# Minibinder edits against an archaeal Mrr domain protein

The target is a restriction endonuclease type IV Mrr domain-containing protein from a Candidatus Bathyarchaeota archaeon.

Target sequence: MSEAFLKRAIKRYFEGLGFKVSLKRIRLGNSEIDGEATSQNGTKIALEIKSYNDDIVRGLGQLCEALAFGYDKAFLVTTIRKAKKIDQTTFKHYGWKLI

Starting binder: NNFLNGGGGNNYGLDKNDKSPASLAYQVKRILDFYLKEEKKVKDEDKKREMMRLYLKYREKLVRVWLKVKDLKERAKRREELVEEFKKELLAIA

Computed backbone of the complex, before any changes:
Amino acid sequence: MSEAFLKRAIKRYFEGLGFKVSLKRIRLGNSEIDGEATSQNGTKIALEIKSYNDDIVRGLGQLCEALAFGYDKAFLVTTIRKAKKIDQTTFKHYGWKLI
Amino acid sequence: NNFLNGGGGNNYGLDKNDKSPASLAYQVKRILDFYLKEEKKVKDEDKKREMMRLYLKYREKLVRVWLKVKDLKERAKRREELVEEFKKELLAIA
């Protein structure tokens, strides 16, 4: 499952909800993120897209920095297979979203 | 598709308004803020780079504790230890 497939899927998802989506890398201090989704009322969501083989530890750290640099929410976008390996209780209790 | 895990649209993410001590975002912000404050006081570019590397190392350690340590009391203890270790090591570079 490719990163390009995940990018197309997340773009379709957020645009279907009325967000403007940009999937260009965005530099944030000492890191970067894969993109953002912005609602019409200005809510900004940081997006980090990780395929099956990518290290989610770095991605989670980058998303935490995104919140410190002004994003309202941060989403880790990954495959269902990888999402099932991640502790769902941990994400629910501590505010990560799996899409 | 495979980026949704379950029916009904339950989406879990980081929220900047979550101030709970258990929040990974809150803990990362603690060390980021300390790092940025102390890094501004330093003129030596090699020291600044070393401080950045230390921050990134401890950011990773916080994420790993959050992912791997399931016992909530142990997780809380370990994250406080990491924050204090980071602060001490960062000041030693400066």

Every structure and outcome here reflects a computational prediction of the interface, and none comes from a lab measurement.

## The helical face and the N-terminus

Step 1 makes Y55W and E60F in the binder's second helix; predicted affinity decreases relative to the starting design, which remains the parent. Binder Y55 packs and hydrogen-bonds with target E65, whereas tryptophan only grazes it. Position 60 rests on target V57 either way, so the lost hydrogen bond is the likelier cost.

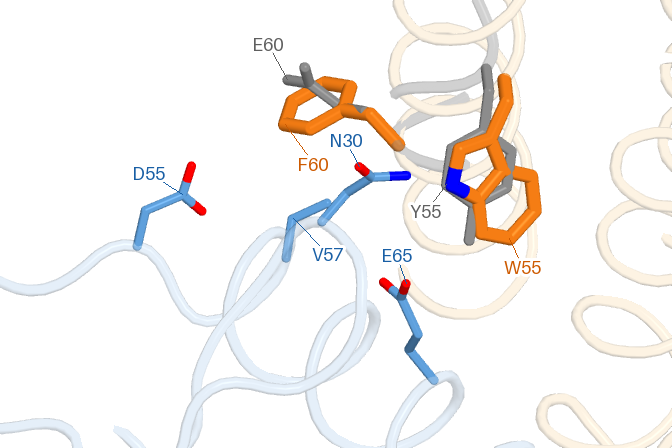
Y55W and E60F near target N30, V57 and E65, with old side chains gray, new ones orange and target residues blue. In every panel, a dashed line is a polar contact in that particular model; the text counts only contacts that most of the models share.

Provided N2M and L32A are present (step 2), the binder's hold is predicted to loosen. In the N-terminal loop, methionine gives up N2's packing on target T79 and I80 for glancing contacts. In the first helix, binder A32 and L36 now meet target F69, which apparently does not compensate.

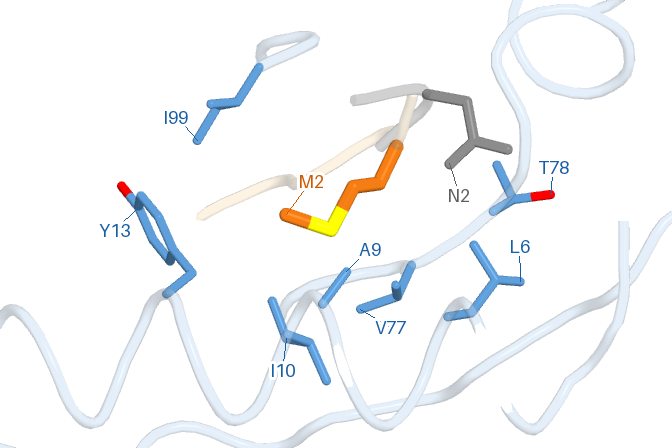
N2M beside target V77, T78 and I99.

## The strand and first helix

In step 3, K16R and A25P raise predicted binding, and this variant becomes the parent. Just past the binder's strand, arginine keeps lysine's salt bridge and backbone hydrogen bond with target D72. In the first helix, proline packs on target C64 and L67, which alanine only brushes. Its nonpolar ring plausibly fills this patch better, but the pose also shifts, and neither edit is tested alone.

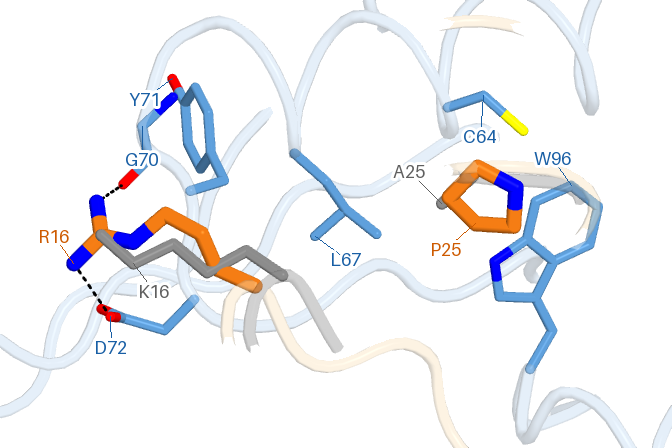
K16R and A25P with target C64, L67, G70 and D72.

Given N11G, G13V and L36M, the step 4 variant is expected to surpass the parent, and it is carried forward. Strand residue G13 scarcely reaches the target, while valine packs on target F75, K97 and I99 and forms a backbone hydrogen bond with K97. Binder G11 and first-helix M36 make only light contact. The pose shifts, adding a backbone bond from binder N10 to target T78. Valine suits β-strands and may improve pairing, though the credit belongs to the whole set.

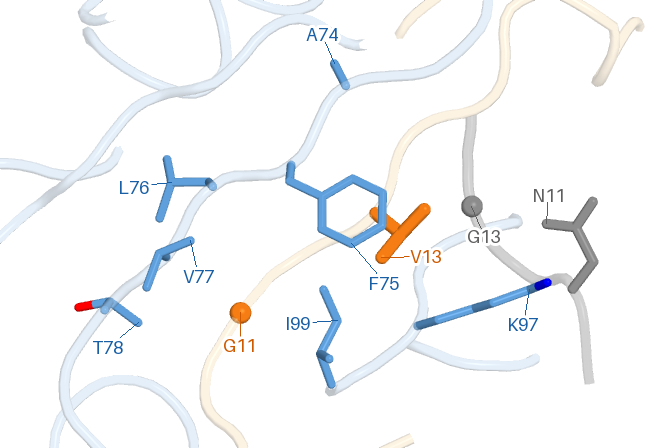
G13V and N11G along target F75, L76, K97 and I99.

D15S with P25G (step 5) is strongly unfavorable for predicted binding. Serine cannot form the salt bridge between the binder's strand and target K73, and glycine gives up proline's packing on target C64 and L67. Either loss could explain the drop.

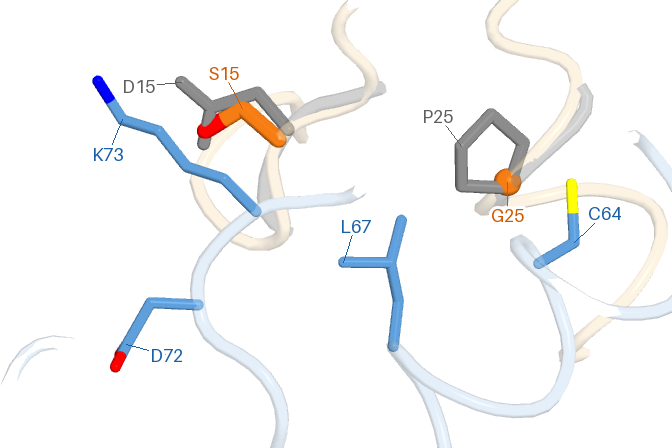
D15S and P25G near target C64, L67, D72 and K73.

## The loops and helix contacts

Step 6 makes N1S, G8A and Y55H; predicted affinity roughly matches the parent, which is retained. In the N-terminal loop, position 1 stays marginal and A8 picks up target F5. Histidine at 55 loses tyrosine's packing but keeps the hydrogen bond to target E65. Together with step 1, this suggests that the bond matters more than ring size.

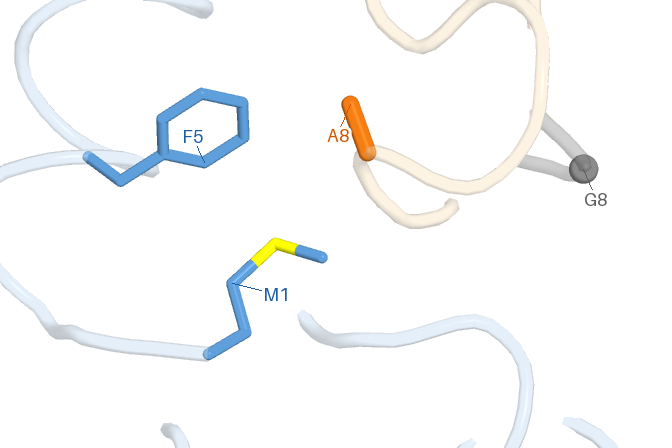
G8A near target M1 and F5, with the old binder laid onto the new pose.

With Y12V, L32Y and L72E present (step 7), the hold is expected to loosen. Strand residue Y12 lies among target I56, L76, I86, F91 and W96. The smaller valine keeps the backbone bond to L76 but reaches less of this hydrophobic cluster. In the third helix, glutamate loses leucine's contact with target Y94. Broader packing by binder Y32, on target E65, A68 and F69, does not appear to offset these losses.

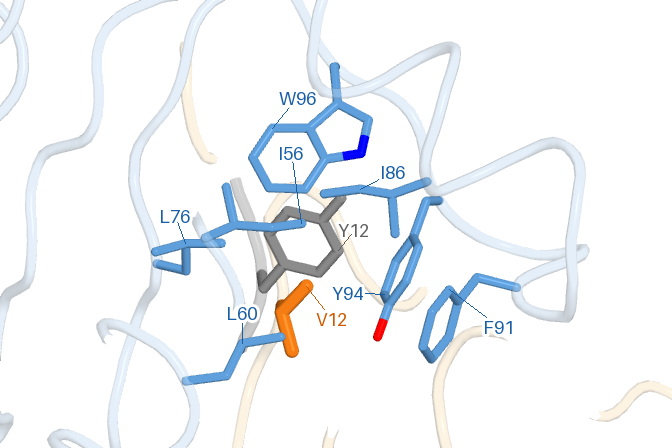
Y12V among target I56, L60, L76, F91 and W96.

In step 8, R59Y and L72V sharply lower predicted binding, and no reliable complex emerges. In the parent, second-helix R59 forms a salt bridge with target E65, hydrogen-bonds to S31 and packs on G61 and Q62. Tyrosine cannot supply that charge. Binder L72, which rests on target Y94, is shortened too, so the cause is not isolated.

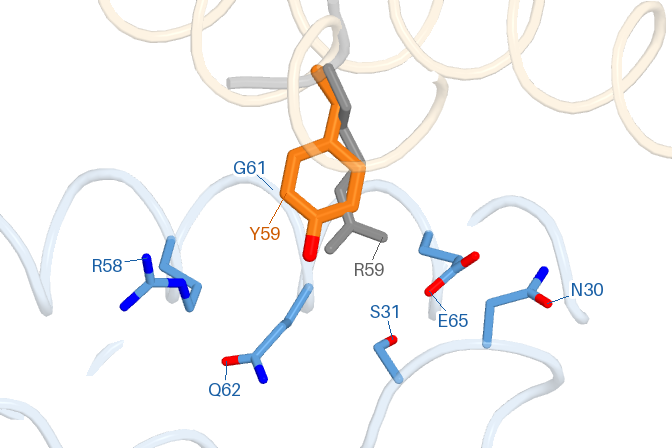
R59Y near target S31, G61, Q62 and E65.

Given N10S, P25A and L32P, the step 9 variant is expected to fall far short of the parent. Serine keeps the binder loop's contacts with target T78 and I80 and adds a hydrogen bond to the I99 backbone. Alanine at 25, however, only skims target C64 and L67, and proline at 32 loses target E65. A proline in mid-helix may also distort the binder.

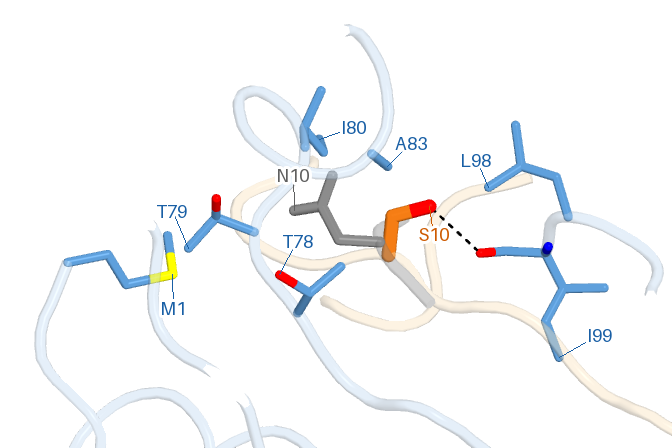
N10S beside target T78, I80 and I99.

## The strand and its flanking loops

The combination L14S, D18R and M52H (step 10) is predicted to be unfavorable for binding. Serine loses the strand leucine's packing on target W96 and its backbone bond to A74. The pose shifts, and the binder's backbone bonds to target L76 and T78 also go. Loop residue R18 gains a hydrogen bond to the target Y71 backbone and second-helix H52 packs on target N30, but weakened strand pairing probably outweighs both.

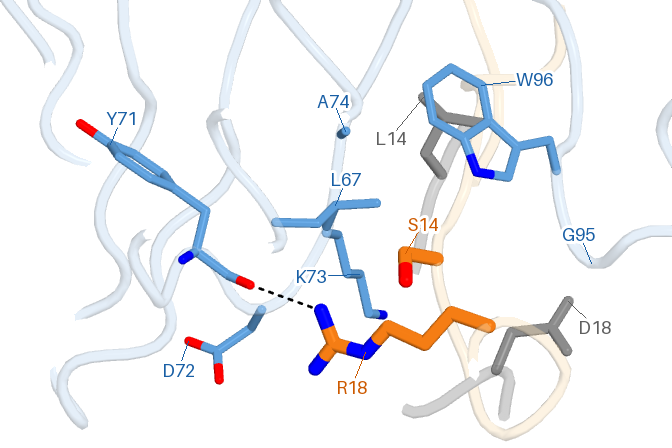
L14S and D18R near target Y71, A74 and W96.

Step 11 makes N10V, R16Y and L72V; computed affinity decreases relative to the parent. Binder V10 meets target F5 in place of T78 and I80. Tyrosine at 16 packs on target L67 and W96 but loses arginine's bonds to Y71 and D72, and binder V72 loses target Y94. Both ends of the strand give up polar anchors, a plausible cause. A complex still forms with L72V, which points toward R59Y as the larger problem in step 8.

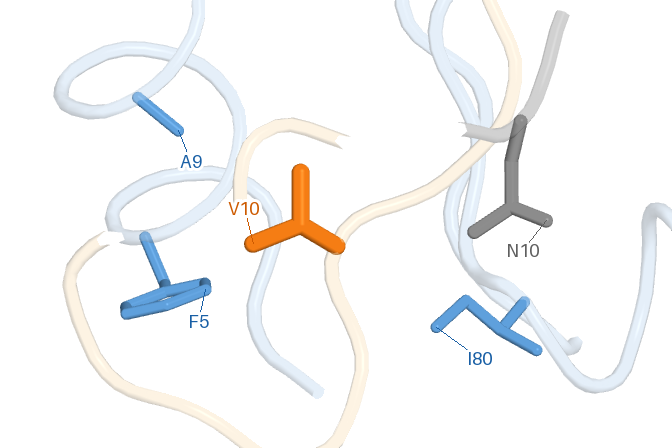
N10V near target F5 and I80, with the old binder laid onto the new pose.

Provided the loop edits G8F and D18T are present (step 12), the modelled hold loosens. Phenylalanine reaches target M1 and F5, where glycine only brushes I80, and position 18 stays peripheral. These contacts do not explain the decline, although binder R59 also loses its hydrogen bond to target S31.

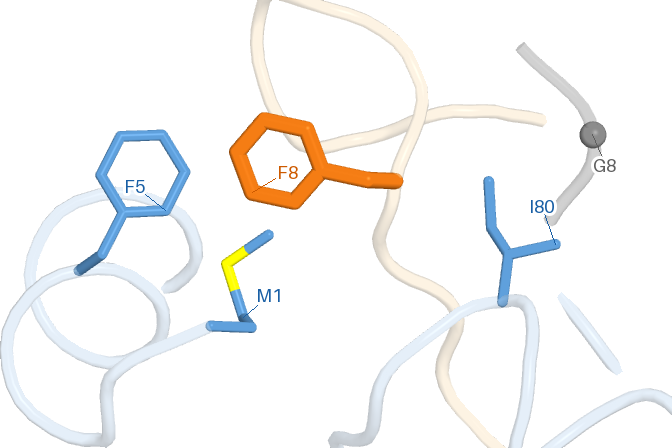
G8F near target M1, F5 and I80, with the old binder laid onto the new pose.

## Hydrophobic contacts and outlying positions

In step 13, V13F, R59L and L72M greatly lower predicted binding, leaving no trustworthy pose. Phenylalanine may crowd the space valine fills beside target F75, K97 and I99. Leucine at 59 cannot form the salt bridge to target E65, and methionine replaces the leucine that rests on target Y94. As in step 8, binder R59 and L72 change together, so their effects are entangled.

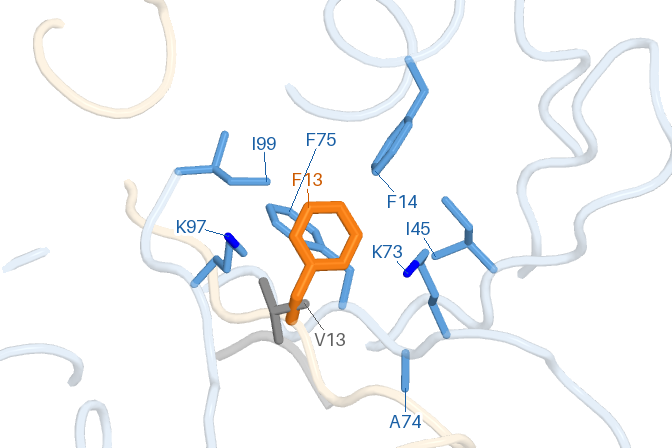
V13F near target F75, K97 and I99.

Given L24Y and L72K, the step 14 variant is expected to bind much more weakly than the parent. First-helix L24 packs on target C64, while tyrosine barely makes contact, perhaps because it is too bulky to sit there. Lysine at 72 loses target Y94.

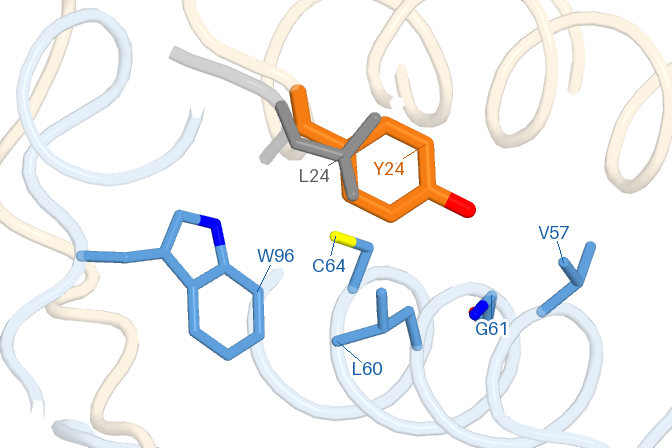
L24Y near target L60, C64 and W96.

S20R, E39K and E81A (step 15) are together favorable for predicted binding, and this variant becomes the parent. Loop residue R20 lightly touches target L98 and I99, where serine has no steady contact. Binder positions 39 and 81, in the first and third helices, stay off the interface. Binder G11 gains a backbone bond to target K97. All three edits make the binder more positive, but their direct contacts do not explain the gain.

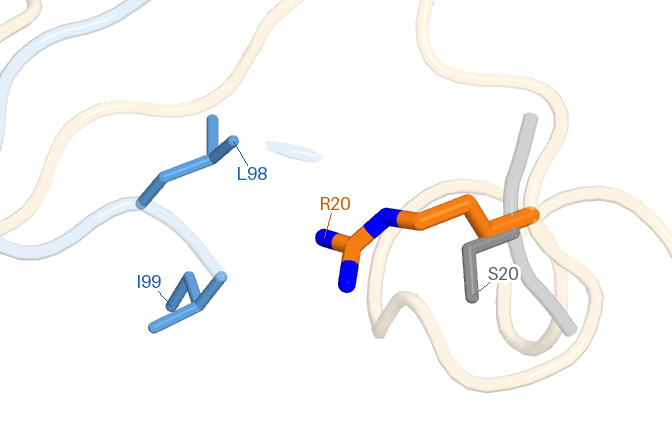
S20R beside target L98 and I99.

## Aromatic side chains on the strand

Step 16 makes Y12H, Y35I and R64N; predicted affinity drops steeply relative to the parent. Binder Y12 now packs on target I56, L60, L76, K97 and I99. The more polar histidine leaves this pocket for target G95, the pose shifts, and backbone bonds to target L76, T78 and K97 disappear. First-helix I35 loses only a slight touch on target N30, and second-helix N64 keeps target V57, so Y12H is the main suspect.

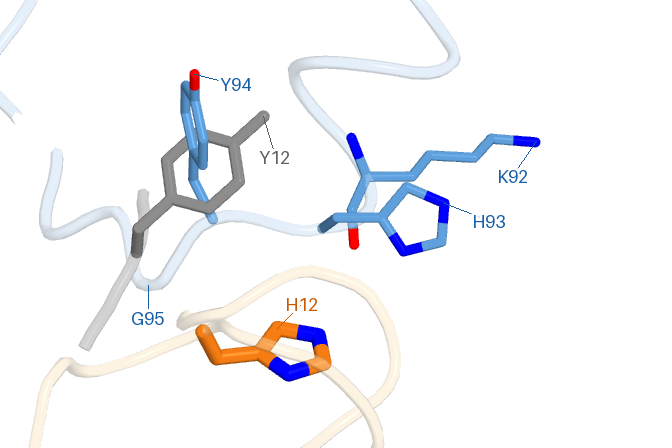
Y12H near target Y94 and G95, with the old binder laid onto the new pose.

With F3Y, L4D and Y12W present (step 17), the hold is predicted to loosen. Binder loop positions 3 and 4 make little contact before or after. Tryptophan keeps the backbone bond to target L76 but packs toward A83, I86, F91 and W96, away from I56 and L60. The larger ring may fit less well, though the loop edits could contribute.

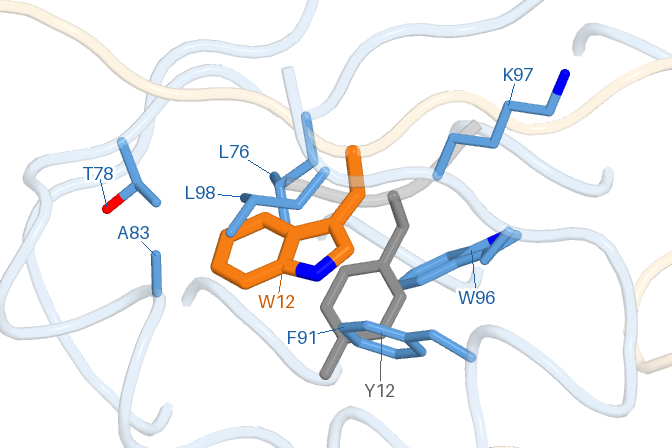
Y12W among target L76, A83, F91 and W96.

In step 18, L4D, L14Y and M52L lower predicted binding. Tyrosine keeps the strand's backbone bond to target A74 but trades leucine's packing on L63, C64, A74 and I99 for L67, G95 and W96. Binder G11 also loses its bond to target K97. Binder D4 makes no steady contact and L52 gains target N30, so a poorer fit at 14 is a reasonable inference.

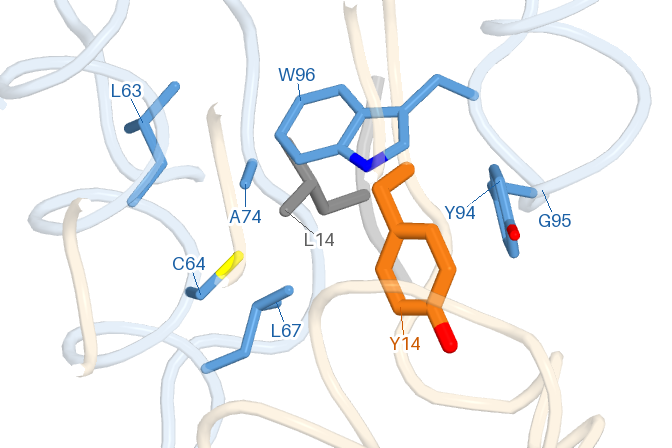
L14Y near target L63, C64, A74 and W96.

## What the target wants

The best design is the step 15 variant, carrying N11G, G13V, K16R, S20R, A25P, L36M, E39K and E81A. Its interface is modelled with confidence, and it is predicted to bind far better than the starting design.

Final binder: NNFLNGGGGNGYVLDRNDKRPASLPYQVKRILDFYMKEKKKVKDEDKKREMMRLYLKYREKLVRVWLKVKDLKERAKRREALVEEFKKELLAIA

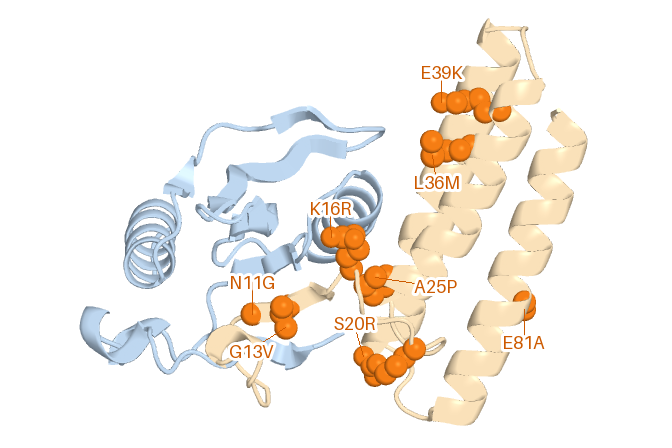
The final complex, with the target pale blue, the binder pale orange and side chains that differ from the start as orange spheres.

Because the edits come in groups, preferences at single positions are inferences. The predictions favor a binder strand that pairs with the target backbone at A74, L76 and K97. It carries tyrosine at 12, valine at 13 and leucine at 14 against hydrophobic target residues. Binder D15 and R16 follow, supplying opposite charges to target K73 and D72.

On the helical face, the predictions favor compact nonpolar residues, binder L24, P25 and V28, against target C64. Target E65 is best met by a positive arginine at binder position 59 and a hydrogen-bonding tyrosine or histidine at 55. Binder V63 and L67, never varied, cover target I56, V57 and L60. Leucine at binder position 72 is the safer choice: it has no steady contact in the final model, but every variant replacing it is predicted to be weaker.

The predictions argue against removing the salt bridges, putting polar residues at binder positions 12 or 14, enlarging 12, 13, 14 or 24, shrinking 25, or placing proline at 32. Extra contacts at the rim, such as with target F5 or N30, bring no predicted gain in the combinations tried.